# Editing a minibinder against a Streptomyces DUF1877 family protein

Target, a DUF1877 family protein from Streptomyces (possibly one domain of it): MSTELLIRELCRAVLDGVASGGRARPRLRVTGLGRHFAVEPADAVWLADAGAAALAAYAERAEESWEDRWSVDTDTAWKPLHRALSGGPAPLARAILGGRPLTAAPGCLLRLLPPDRVPATAEALTGLTRPWLRARLAALGHPPGLSCESCAWEHLHALRAFHTRAADAGRGVLFTVSD

Starting binder: DRRLLFRILLRILRKAVRGGGSEEAYESAAKEIRDLILEVSDDPDEALKKADEATEKLKEYVEEKKKEE

Predicted complex (target, then binder):
């Protein structure tokens, strides 16, 4: 816990230094990184009706301040994972992109899975196996390979645990992609 | 794009810790962060200072935690 908290604190310090130095060229090689936040029920209600500026501010605050147990990163794996999950029952399809789309600024993707739907998604995710995921990815034309399958499975495993935690706490899930 | 930069920095620092926390791992992380800063900032001096401080502080913290184990 304190190692991860320290890492986040240090990242904020570096970013504050970047902000004070201005921006020359925001062309970054790594984009499209997925991250999921477990949000309190009151926030889920508020987020559903919030305007784009308020959503952006909320996401920025969550990015830098959310406790580790209430967030999980899916990196670039969220895209193939969503494709694999979207071929299954509705609770699985809702885990990543299937939540309610929120009206956000261009280049800012936000999806909200309300708290009342998180338990069904969490239960469905616990039923998945590594062989199931491998077969789904192969059927979707993703290259077979131990590192690709292992990376996707590791993220799915973490995402599964995350949804269980969110469900147990009565929280909703806010999925975000950084571009 | 602050969110994207934050996520990239998280990746880099987490990788250093997961890579066994060797001196080389933290030096590599510091280089990656410096390269990132130079790509995105016109006046990078403050950020570069913070990056060097961050990697050193993380290294020291992780080494202290290992002694407690």
């Amino acid at each position: 816990m304190s190692t991860e908290l320290l890492i986040r604190e240090l990242c904020r310090a570096v970013l504050d230094g970047v902000a004070s130095g201005g921006r020359a060229r925001p062309r970054l090689r790594v984009t499209g990184l997925g991250r999921h936040f477990a949000v309190e029920p009151a926030d889920a209600v508020w987020l559903a009706d919030a305007g784009a500026a308020a959503l952006a501010a909320y996401a920025e605050r969550a990015e830098e301040s959310w406790e580790d147990r209430w967030s999980v990163d899916t990196d670039t794996a969220w895209k193939p994972l969503h494709r694999a999950l979207s071929g299954g029952p509705a609770p699985l399809a809702r885990a990543i992109l299937g939540g309610r789309p929120l009206t956000a600024a261009p280049g800012c993707l936000l999806r909200l899975l309300p708290p009342d739907r998180v338990p069904a998604t969490a239960e469905a995710l616990t039923g998945l196996t590594r062989p199931w995921l491998r077969a789904r990815l192969a059927a979707l034309g993703h290259p077979p390979g131990l590192s690709c399958e292992s990376c996707a499975w590791e993220h799915l495993h973490a995402l599964r645990a995350f949804h269980t935690r969110a469900a147990d706490a009565g929280r909703g899930v806010l999925f975000t992609v950084s571009d | 794009d602050r969110r994207l930069l934050f996520r990239i920095l998280l990746r880099i620092l987490r990788k250093a810790v997961r890579g066994g926390g060797s001196e080389e791992a933290y030096e590599s992380a510091a280089k990656e962060i410096r390269d990132l800063i130079l790509e995105v900032s016109d006046d990078p001096d403050e950020a570069l200072k913070k990056a060097d401080e961050a990697t050193e502080k993380l290294k020291e913290y992780v080494e202290e935690k290992k002694k407690e184990e």

All structures and outcomes here came from computational prediction, not from experiments.

## Candidate 1: L9G, R14E, E46R, K65H

The variant combining L9G, R14E, E46R and K65H was predicted to perform far worse than the starting design, which remained the baseline. The model could not place it reliably on the target.

In the binder's first helix, L9 had rested against target C11, V14 and L15, while R14 had formed salt bridges with target E4 and D73. Glycine removed a hydrophobic side chain, and glutamate reversed a charge that suited those acids. Both were likelier causes than the edits at E46 and K65, which only grazed the target, but none was tested alone.

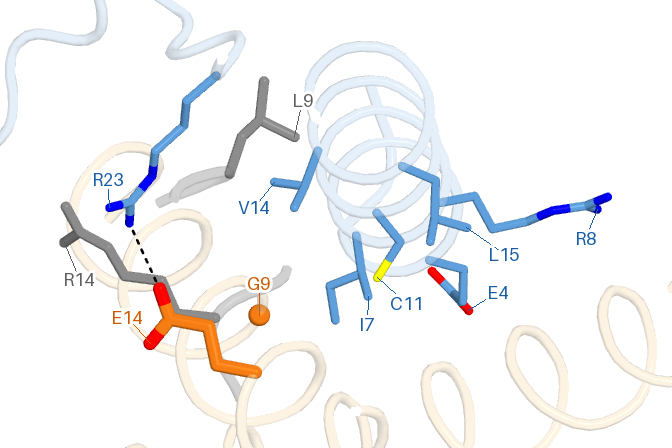
R14E and L9G, with old side chains in gray, new ones in orange and target residues, including E4, C11, V14 and L15, in blue. Each close-up shows one of several predicted models, with close polar atoms joined by dashes; the text counts only contacts that most of the models share.

## Candidate 2: D1M

The D1M variant was predicted to gain affinity and became the baseline. At the binder's N-terminus, D1 had formed a salt bridge with target R23, whereas methionine lay against target P26 and L28, nonpolar partners for its flexible chain. Binder L38 and E39 also gained backbone hydrogen bonds to target R23, while V40 and D43 lost theirs to the same loop. The benefit may have come from this rearrangement as much as from methionine itself.

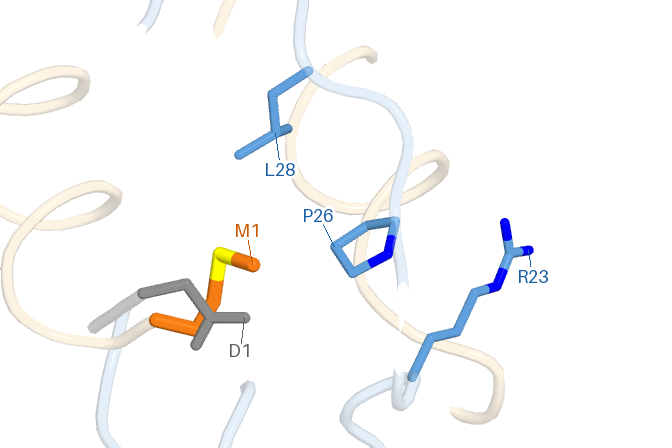
D1M beside target R23, P26 and L28.

## Candidate 3: L10R

L10R helped predicted binding and was carried forward. On the first helix, leucine had touched target C11. The longer, positively charged arginine reached target D68 and D73 and formed salt bridges with both. These pairings apparently outweighed its proximity to the like charge of target R35.

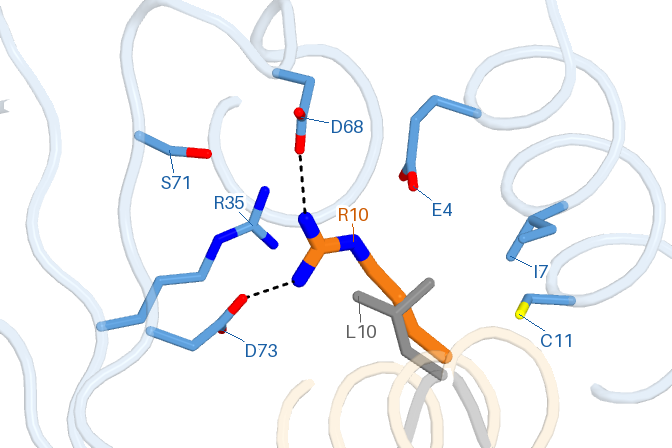
L10R among target C11, R35, D68 and D73.

## Candidate 4: L5V

L5V was judged unfavorable for predicted binding, so the baseline stood. Early in the first helix, leucine had spanned target L15 and L28, but the shorter valine reached only L15. Binder R2 also lost its salt bridge to target D16. In this background, the extra reach of leucine seemed useful.

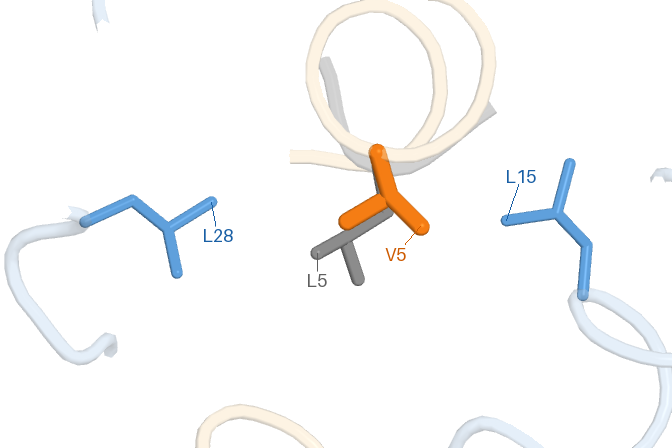
L5V with target L15 and L28.

## Candidate 5: R2G

With R2G, predicted binding weakened, and the edit was dropped. At the start of the first helix, arginine had lain against target L15 and E64 and formed salt bridges with D16 and E64. Glycine kept only a faint contact with target L15. This acidic patch probably rewarded both the charge and the length of arginine.

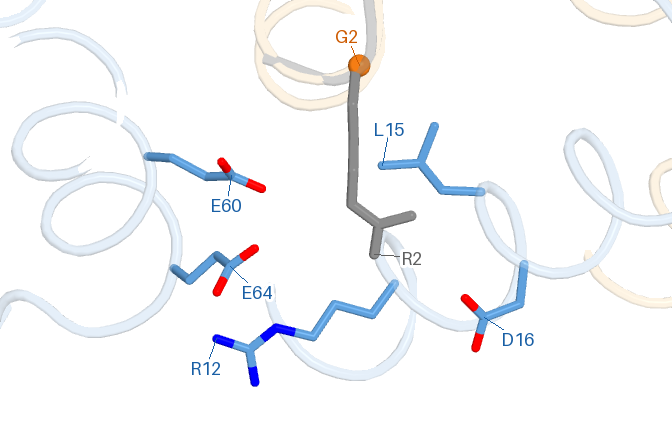
R2G near target L15, D16, E60 and E64.

## Candidate 6: L58Y

The L58Y variant performed worse than the baseline in the prediction and was set aside. From the third helix, leucine had fitted against target I7. Tyrosine lost that contact and merely brushed target L10, suggesting that a large, rigid ring suited the spot less well than a branched aliphatic chain.

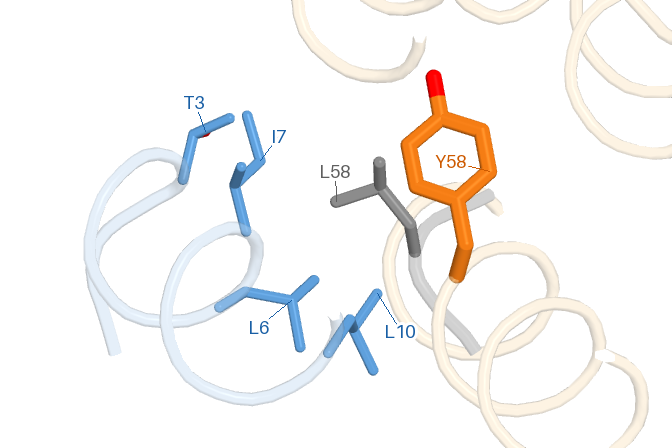
L58Y near target I7 and L10.

## Candidate 7: I8S, V40K, P44D, A54S

The variant carrying I8S, V40K, P44D and A54S was predicted to lose a great deal of affinity and was discarded. No dependable binding arrangement emerged.

Binder I8 had contacted target V30, and binder A54 had contacted target L10, so both serines made hydrophobic contact points polar. Binder V40 had sat loosely by target V18, R23, R25 and L28, an unpromising place for another positive charge. Binder P44 had no consistent partner. The individual effects could not be separated.

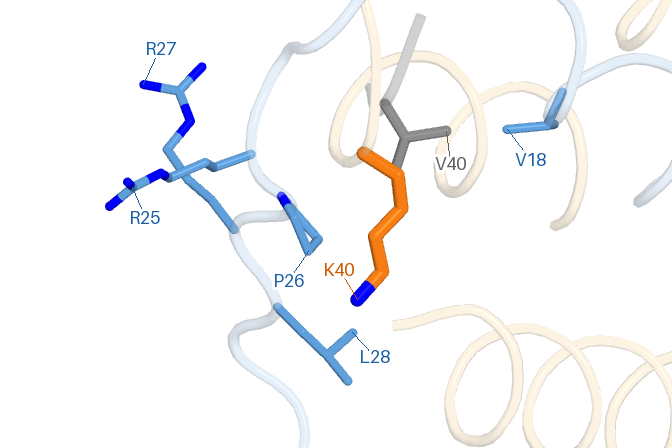
V40K with target V18, R25, P26, R27 and L28.

## Candidate 8: F6P

F6P severely hindered predicted binding and was not kept. In the first helix, phenylalanine had touched target R8, C11, L15, E63 and E64. Proline retained only L15 and E63, and binder R2 lost its salt bridge to target D16. Proline is smaller and lacks the amide hydrogen needed for helical hydrogen bonding, so it probably both reduced packing and distorted the helix.

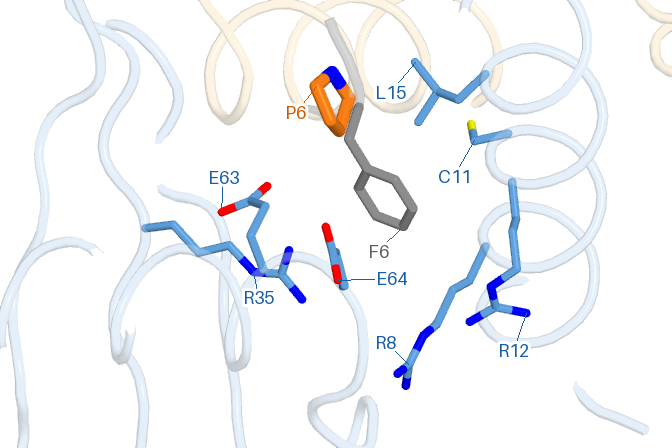
F6P among target R8, C11, L15, E63 and E64.

## Candidate 9: F6M, I8M, R10N, E39V

Together, F6M, I8M, R10N and E39V were judged strongly unfavorable for predicted binding, leaving the baseline unchanged. Binder M6 kept most of the phenylalanine's contacts, M8 traded target V30 for L28, and V39 stayed peripheral. The short, neutral N10 gave up the salt bridges to target D68 and D73. That loss was the most plausible cause, though it was not isolated.

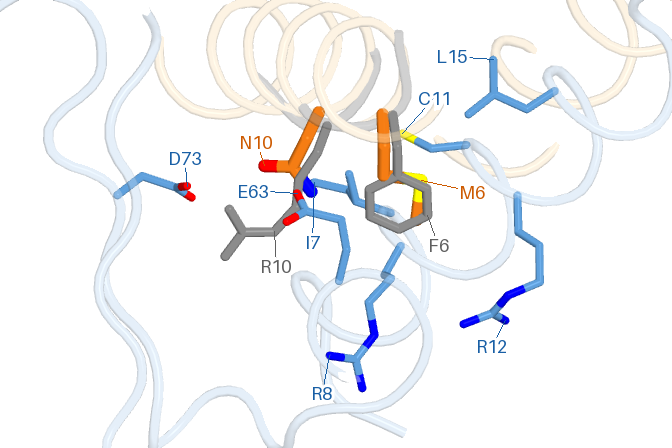
F6M and R10N near target R8, C11, L15, E63 and D73.

## Candidate 10: R3F, F6L, V17P, V40A

The edits R3F, F6L, V17P and V40A greatly impaired predicted binding and were rejected. The binder shifted on the target. Its F3 still touched target A59, E60 and E63, but L6 left the phenylalanine's site for target W66. Binder P17 lost target T3, and A40 had no lasting contact. Proline may have disturbed the first helix, but the movement obscured each edit's share.

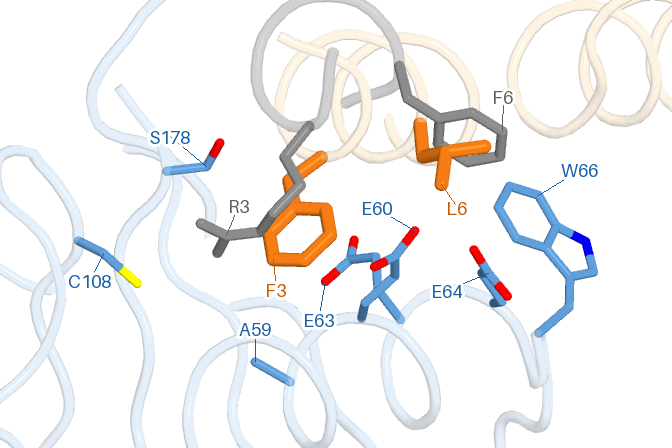
R3F and F6L with target A59, E60, E63 and W66.

## Candidate 11: F6M

Alone, F6M performed on par with the baseline in the prediction, so phenylalanine stayed. Methionine kept target R8, C11 and E63, lost L15 and E64, and added I7. A sizable hydrophobic chain apparently sufficed without an aromatic ring. This also suggested that F6M alone did not explain candidate 9.

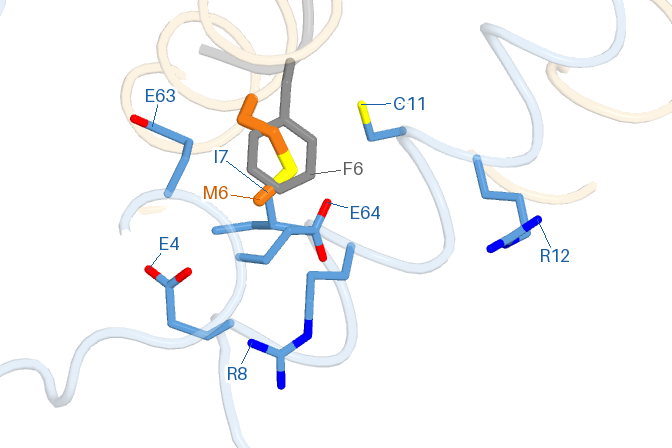
F6M among target I7, R8, C11 and E63.

## Candidate 12: M1E, I37M, D43Y, A54Y

The variant with M1E, I37M, D43Y and A54Y was predicted to lose affinity and was not adopted. Binder position 1 had no stable contact before or after, and M37 kept target V14. Binder Y43 exchanged a backbone hydrogen bond with target G21 for contact with A19. On the third helix, Y54 added target E9 and A13 to L10, but binder K57 lost its own contact with target L10. Crowding was possible, although no single edit could be blamed.

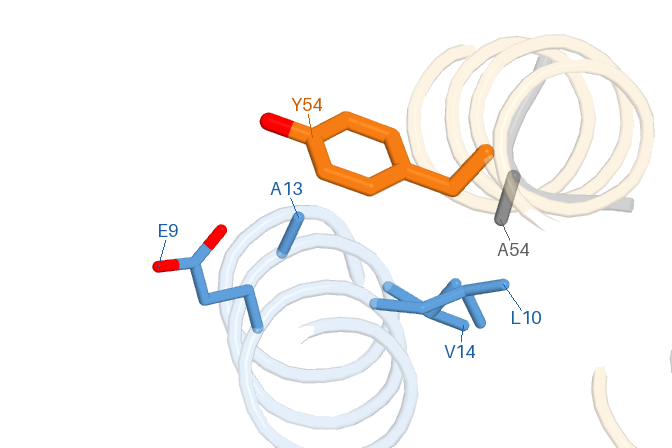
A54Y beside target E9, L10 and A13.

## Candidate 13: E39Q

E39Q aided predicted binding and entered the baseline. Near the end of the second helix, glutamate had only skimmed target L28. Glutamine settled against it, and its backbone formed a hydrogen bond with target R23, while binder D43 let go of target G21. Removing the charge may have made it easier to lie against a leucine.

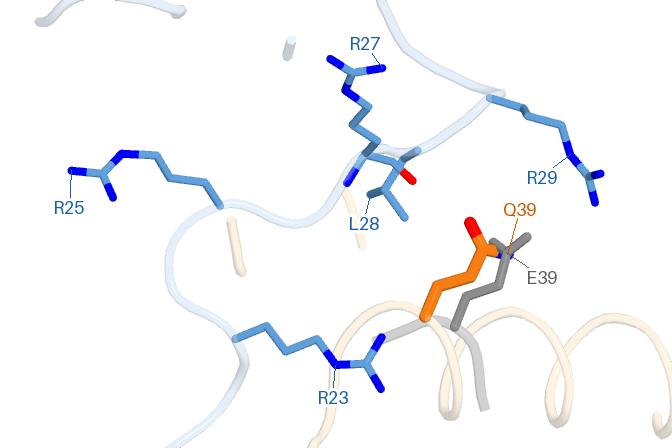
E39Q near target R23, R27 and L28.

## Candidate 14: R3I, V40Y, D42Y, L58K

The set R3I, V40Y, D42Y and L58K was judged highly unfavorable for predicted binding, and the baseline held. The binder moved, and its R2 lost the salt bridge to target D16. Binder I3 kept target A59, E60 and E63 but lost a hydrogen bond to S178. Binder Y40 and Y42 lost a backbone hydrogen bond and a salt bridge, respectively, to target R23. Binder K58 left target I7 and paired with E9, close to the like charge of R8. Any of these changes could have contributed.

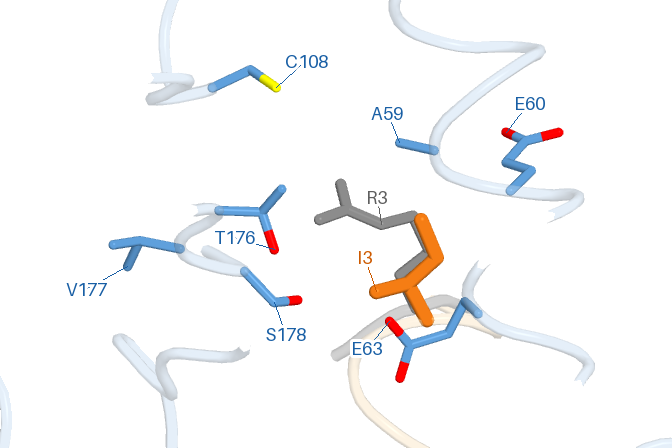
R3I with target A59, E60, E63 and S178.

## Candidate 15: R3I, L5V, T55V, E60K

Combining R3I, L5V, T55V and E60K enhanced predicted binding, and all four joined the baseline. Binder I3 lay against target A59, E60, E63 and S178, giving up arginine's hydrogen bond to S178, while the backbone of binder L4 gained one to that residue. Binder V5 touched target L15, as leucine had. Binder positions 55 and 60, on the third helix, had no consistent target contacts before or after.

Leucine 5 of this baseline no longer reached target L28, which may explain why valine was tolerated here after hurting in candidate 4. The contacts did not reveal which edit drove the gain.

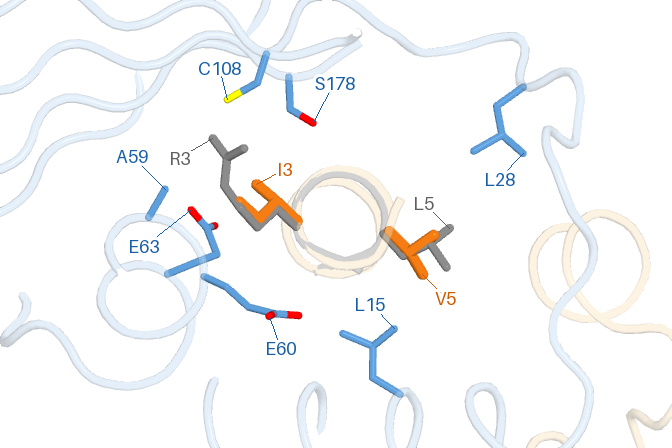
R3I and L5V with target L15, A59, E60, E63 and S178.

## Candidate 16: V40I

The V40I variant was predicted to perform about as well as the baseline, and valine was retained. At the end of the second helix, both residues touched target V18, P26 and L28, although isoleucine lacked the backbone hydrogen bond to target R23. The extra carbon seemed to fit without adding anything.

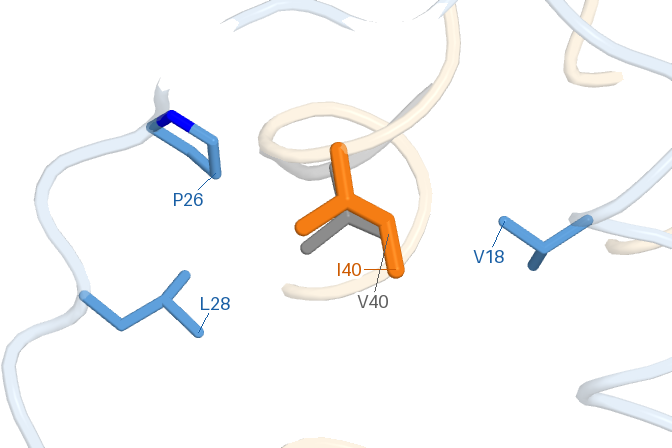
V40I beside target V18, P26 and L28.

## Candidate 17: A47L

The A47L variant was predicted to lose affinity and was left out. On the third helix, alanine had nestled against target G17 and V18. Leucine kept only V18, and binder K50 lost target A13. Glycine lets helices approach closely, and the larger side chain probably interfered with that fit.

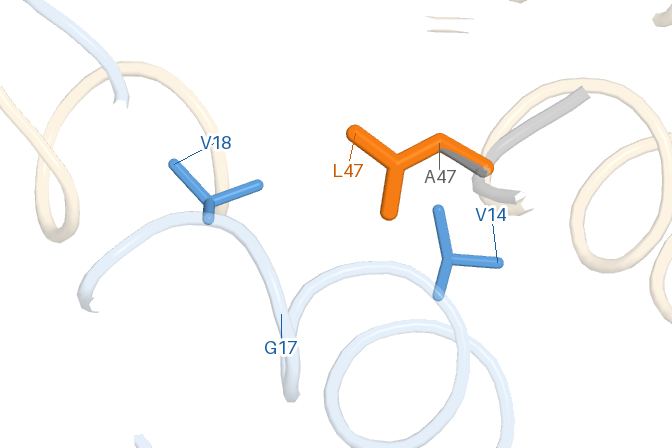
A47L against target V14, G17 and V18.

## The overall best design

Candidate 15 was the best design, carrying D1M, R3I, L5V, L10R, E39Q, T55V and E60K. It was predicted to bind far better than the start, with a confidently modelled interface.

Final binder: MRILVFRILRRILRKAVRGGGSEEAYESAAKEIRDLILQVSDDPDEALKKADEAVEKLKKYVEEKKKEE

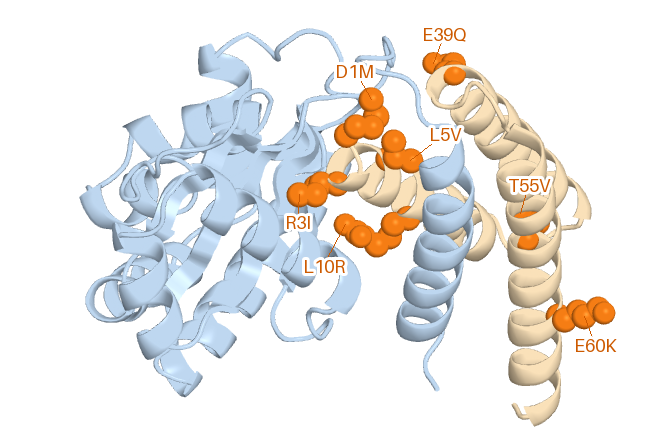
The whole final complex, with the target in pale blue, the binder in pale orange and side chains that differ from the start as orange spheres.

## What this target wants from a binder

The predictions favored a first helix with hydrophobic contacts flanked by positive charges. Binder position 6 suited phenylalanine or methionine over target C11, with L4, I8 and L9 adding nonpolar contacts. Arginine was favored at binder position 2, facing target D16 and E64, and at position 10, facing the acids around target D73. Binder R7, R11 and R14 also formed salt bridges, though none was tested alone.

On the other helices, the predictions favored neutral glutamine at binder position 39, valine or isoleucine at 40, a small residue at 47 and leucine at 58. They argued against proline within the first helix, removing charges that meet target acids, and adding bulk where the third helix lies close to the target.